Client: The target is a DUF4974 domain-containing protein from Bacteroides: VKQTNAEKNEITLFHGKIEFNVESTGQRTVMKPLQKVIYNPNNAETRIEQIANIKWENGKYNFTDIPLQELISIINQMYNSDVTLAKGINHESAFTGSIRYNEPLEDVVNKICFTLNLNREEHANKIIIKN

The starting design is an 85-residue minibinder: SNKPIIRVYLPGMELYVYERNGRPIVVVKTKEGERELDFDEFDDYIEALEREERRERGDAELRKTIGVLRALYEFIRNLYGLPRR

Where does it sit?

Consultant: The binder's first strand pairs with the target strand running from K17 to N21. Its second helix lies across target I11, L13, H15 and Y39, reaching Y79 and Y101. All structures and binding changes here are computed, not measured, and reflect how a prediction model rates each variant's interface.

Client: Trial 1 makes E61L and F75L in the second helix. What happens?

Consultant: Predicted binding is weaker. Originally, binder E61 hydrogen-bonds to target H15, while F75 nestles among target N9, E10, I11, F20 and Y39. Leucine offers neither a polar tip nor a ring, but the variant has no reliable pose, and neither edit can be singled out.

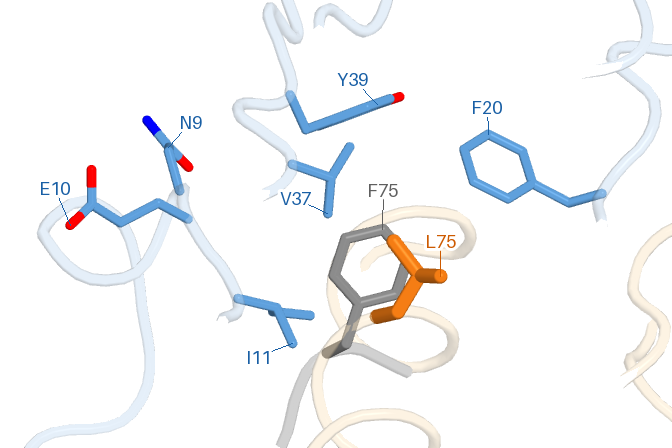
F75L, with the old side chain gray, the new one orange, and target residues including I11, F20 and Y39 blue. These views use one predicted model apiece and draw its polar contacts as dashes; only those that persist from model to model count as bonds in the text.

Client: And trial 2, R7A in the first strand with L79N in the second helix?

Consultant: The pair is predicted to be damaging, and its placement is uncertain. Binder R7 normally pairs backbones with target E19; L79 bonds through its backbone to target N9 and leans on Y39. Polar asparagine may suit that aromatic neighbour poorly.

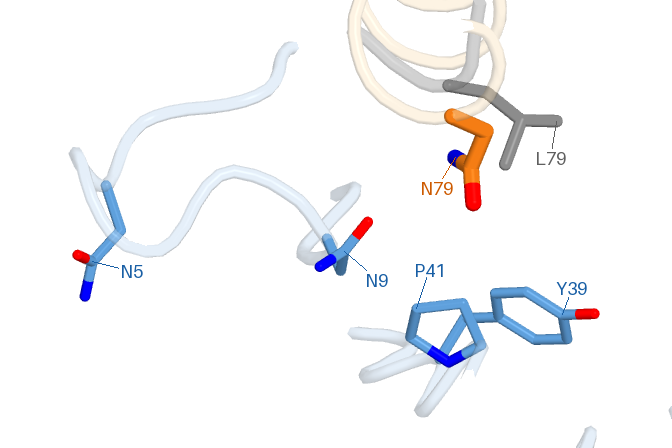
L79N beside target N9, Y39 and P41.

Client: Trial 3 combines R57K in a loop and Y80S in the second helix.

Consultant: Binding is predicted to weaken. Neither original residue touches the target consistently, and the variant cannot be placed with confidence, so contacts don't explain this.

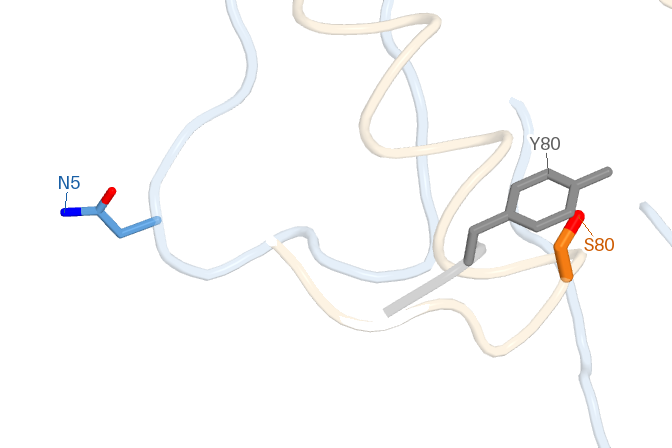
Y80S with target N5.

Client: What about R7I and F75M in trial 4?

Consultant: They are predicted to be damaging, with no dependable pose. Isoleucine could in principle keep the backbone bond to target E19, while methionine may fill the space by target I11 and F20 less well than a ring. Either edit could be responsible.

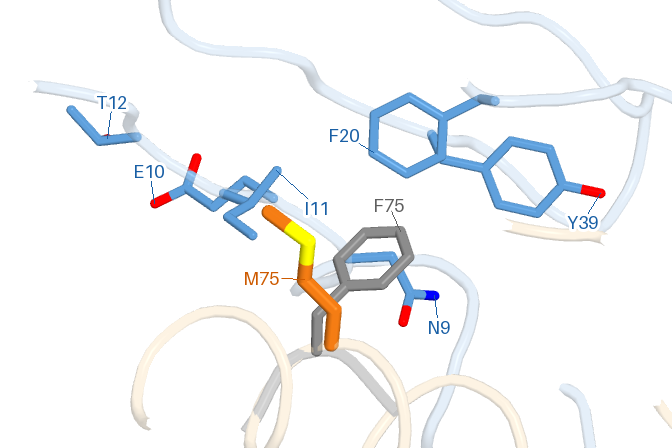
F75M laid onto the earlier design's pose, near target I11, F20 and Y39.

Client: Trial 5 is G81I, in the loop after the second helix.

Consultant: Predicted binding is weaker. Glycine only grazes target T4, and the variant's position is unclear. Perhaps this loop needs glycine's small size or backbone freedom.

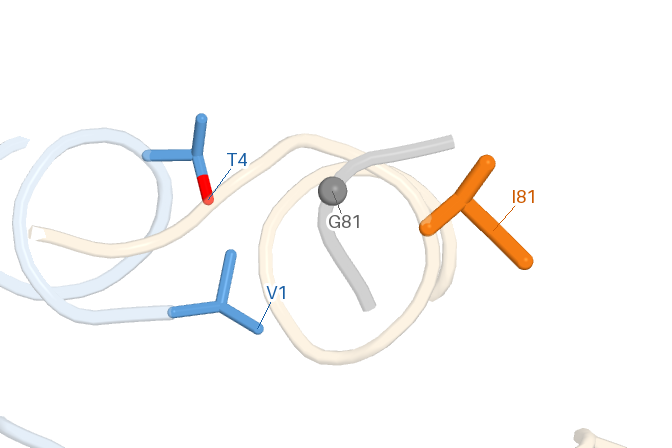
G81I laid onto the earlier design's pose, with target V1 and T4.

Client: How does V8S, in the first strand, fare in trial 6?

Consultant: It is predicted to be damaging. Valine rests against target I18 and favors strand structure. Small, polar serine probably gives up both advantages, though there is no trustworthy pose to check.

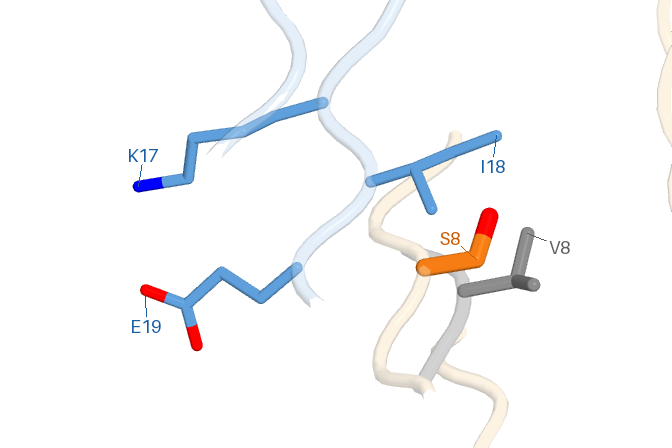
V8S opposite target K17, I18 and E19.

Client: Trial 7 puts I6V and Y9A in that strand.

Consultant: Weaker binding is predicted, so the start remains the running best. There, binder I6 touches target F20, and Y9 lies over target K17 and E19 while pairing backbones with K17. Trimming both plausibly removes packing, but the new arrangement is uncertain.

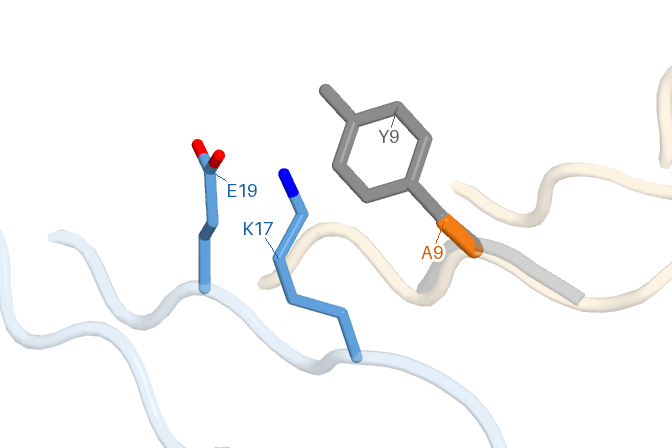
Y9A laid onto the earlier design's pose, beside target K17 and E19.

Client: What does V68Q, in the second helix, do in trial 8?

Consultant: Predicted binding is far stronger, and this becomes the running best. Valine sits against target L13 and H15. Glutamine keeps the L13 contact and hydrogen-bonds to the backbone of target T12 and F14, so its amide probably satisfies polar groups that valine cannot. Nearby, binder R63 gains a bond to target Y79's backbone, L72 meets target I11, and K64 trades target H15 for M78.

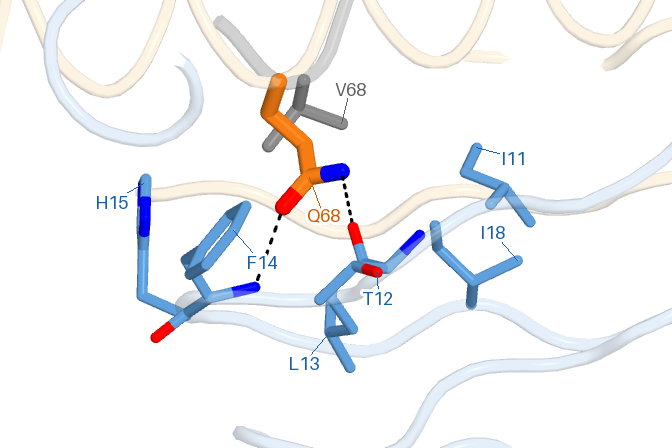
V68Q with target T12, L13, F14 and H15.

Client: Trial 9 is P11Y, in the first strand.

Consultant: It is predicted to be tolerated, with no real gain, so proline stays. Proline touches target H15, whereas tyrosine only brushes target Y101, apparently finding little use for its ring.

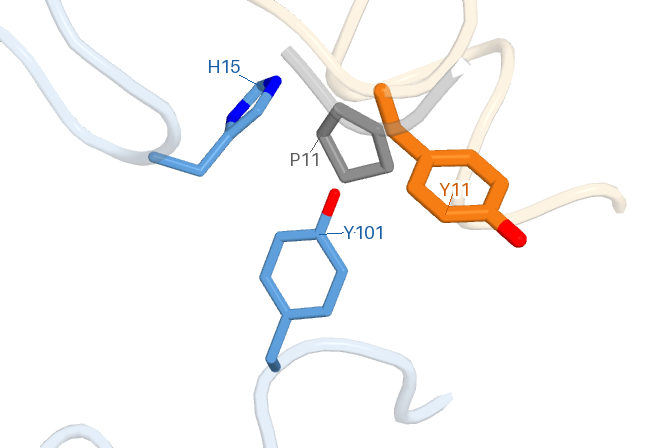
P11Y with target H15 and Y101.

Client: And trial 10, E53Q in the first helix with K64Q in the second?

Consultant: Together they are predicted to be advantageous, and both carry forward. Binder K64 lies against target M78, Y79 and Y101, bonding to Y101's backbone. Q64 still touches both tyrosines but hydrogen-bonds to Y79. Binder position 53 has no steady contact before or after. A neutral amide may suit the aromatic patch, though the edits aren't separated.

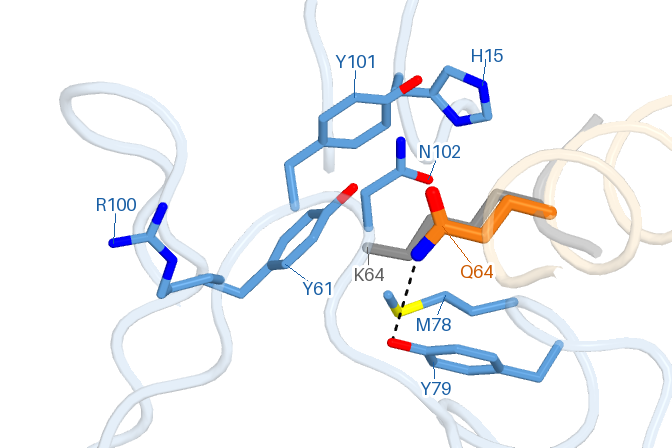
K64Q among target M78, Y79 and Y101.

Client: Trial 11 makes R63S and T65N in the second helix.

Consultant: Predicted binding is stronger, and both join the running best. Threonine hardly reaches target H15, while asparagine hydrogen-bonds to it. Serine stays against target Y79 but loses arginine's bond to that backbone and its contact with target L105. Meanwhile, binder Q53 bonds to target Y79's backbone and E50 to target N80. Removing arginine may let the first helix approach, but neither edit can take sole credit.

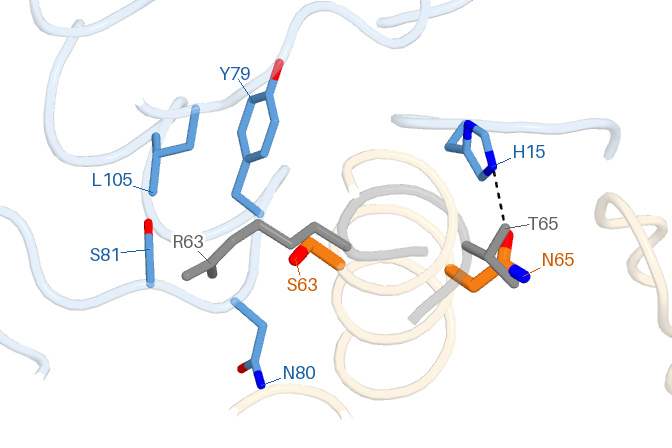
R63S and T65N with target H15, Y79, N80 and L105.

Client: What of A60V and L79M, at opposite ends of that helix, in trial 12?

Consultant: Predicted binding is about the same, and neither is kept. Valine extends alanine's contact with target N102 to E103 and P104. Methionine retains target Y39 but loses P41 and the backbone bond to N9. Gains and losses may cancel.

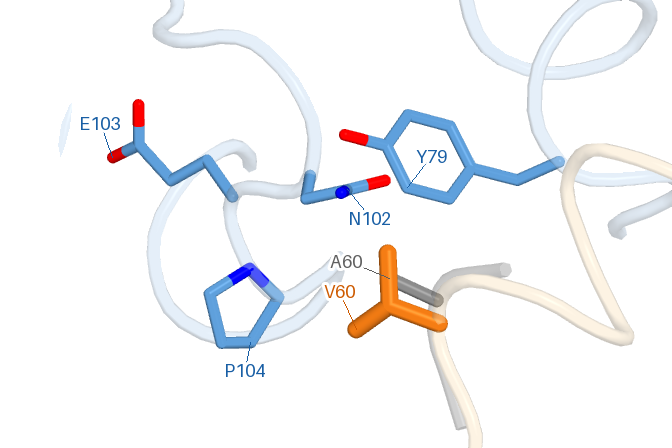
A60V by target N102, E103 and P104.

Client: Trial 13 pairs Q64M with Y80F.

Consultant: They are predicted to be tolerated, leaving the running best unchanged. Methionine loses glutamine's hydrogen bonds to target H15 and Y79 but touches both, plus Y61 and M78, so nonpolar packing may compensate. Binder position 80 only skims the target either way.

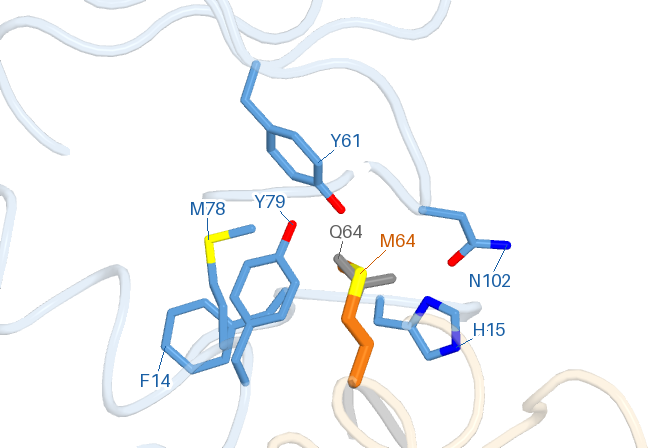
Q64M among target H15, Y61, M78 and Y79.

Client: In trial 14, R54N in the first helix accompanies A60M.

Consultant: Predicted binding is weaker, so both are dropped. Either residue at binder position 54 just grazes target N125. Methionine reaches target Y79, P104 and L105 instead of N102, and binder Q64 loses its bonds to target H15 and Y79. The added bulk may disturb that neighbourhood.

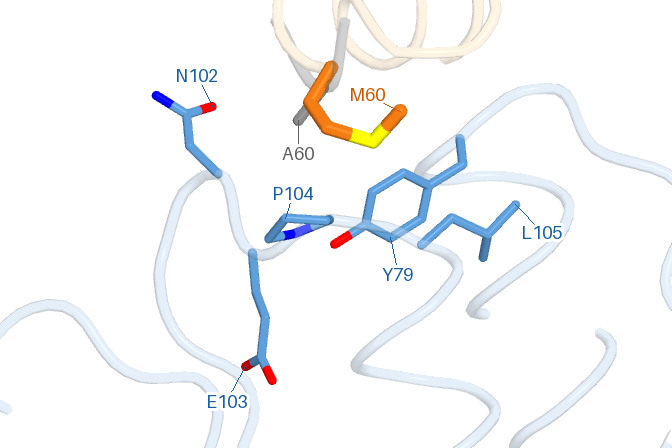
A60M with target Y79, N102, P104 and L105.

Client: How about I66L, in the second helix, for trial 15?

Consultant: Predicted binding is essentially unchanged, and isoleucine stays. Both side chains rest on target N80, which seems indifferent to their branching.

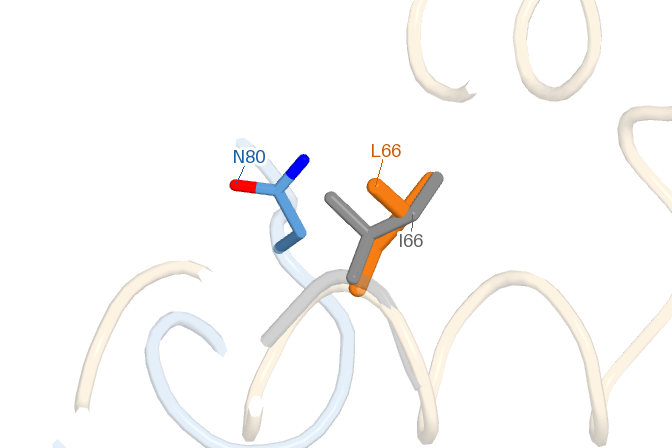
I66L beside target N80.

Client: Trial 16 combines K3Q in the opening loop and L72Y in the second helix.

Consultant: This is predicted to be severely damaging, and neither is kept. Binder position 3 scarcely meets target N21 in either form. Tyrosine keeps leucine's contact with target I11 and adds I18, but binder Q53 loses a bond to target N80's backbone, Q64 its bond to target H15, and A71 its contact with target F14. The larger ring may wedge the helix away, although it isn't tested alone.

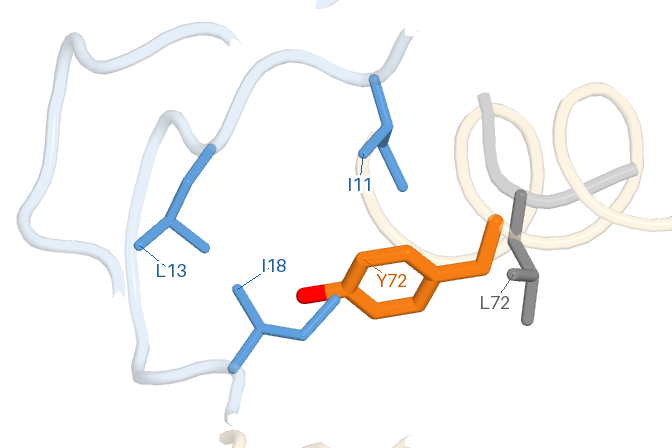
L72Y near target I11, L13 and I18.

Client: Which design is best overall?

Consultant: The one carrying E53Q, R63S, K64Q, T65N and V68Q, with predicted binding far stronger than the start: SNKPIIRVYLPGMELYVYERNGRPIVVVKTKEGERELDFDEFDDYIEALEREQRRERGDAELSQNIGQLRALYEFIRNLYGLPRR

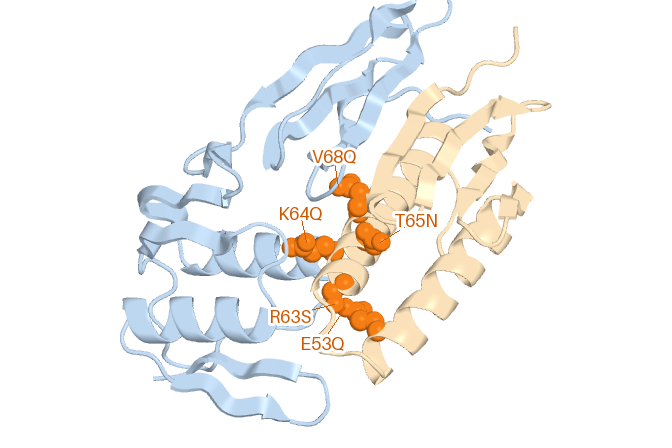
The final complex, with the target pale blue, the binder pale orange, and side chains changed from the start as orange spheres.

Client: So what does this target want from a binder?

Consultant: The predictions favor a strand paired with target K17 to N21, with nonpolar packing from binder V8 and probably I6 and Y9. Alongside it, they favor a helix presenting amides, most clearly Q68 against the target backbone from T12 to H15. Binder Q53, Q64 and N65 form hydrogen bonds around target H15, Y79 and N80, beside a small S63, though these edits come in pairs and methionine also appears acceptable at 64.

Farther along the helix, the predictions favor keeping hydrophobic L72, F75 and L79 over target I11, F20 and Y39. They disfavor serine at binder position 8 and isoleucine at 81. On the less certain evidence of paired edits, they also disfavor methionine at 60, tyrosine at 72, losing the ring at 75, and small polar residues at 79 or 80.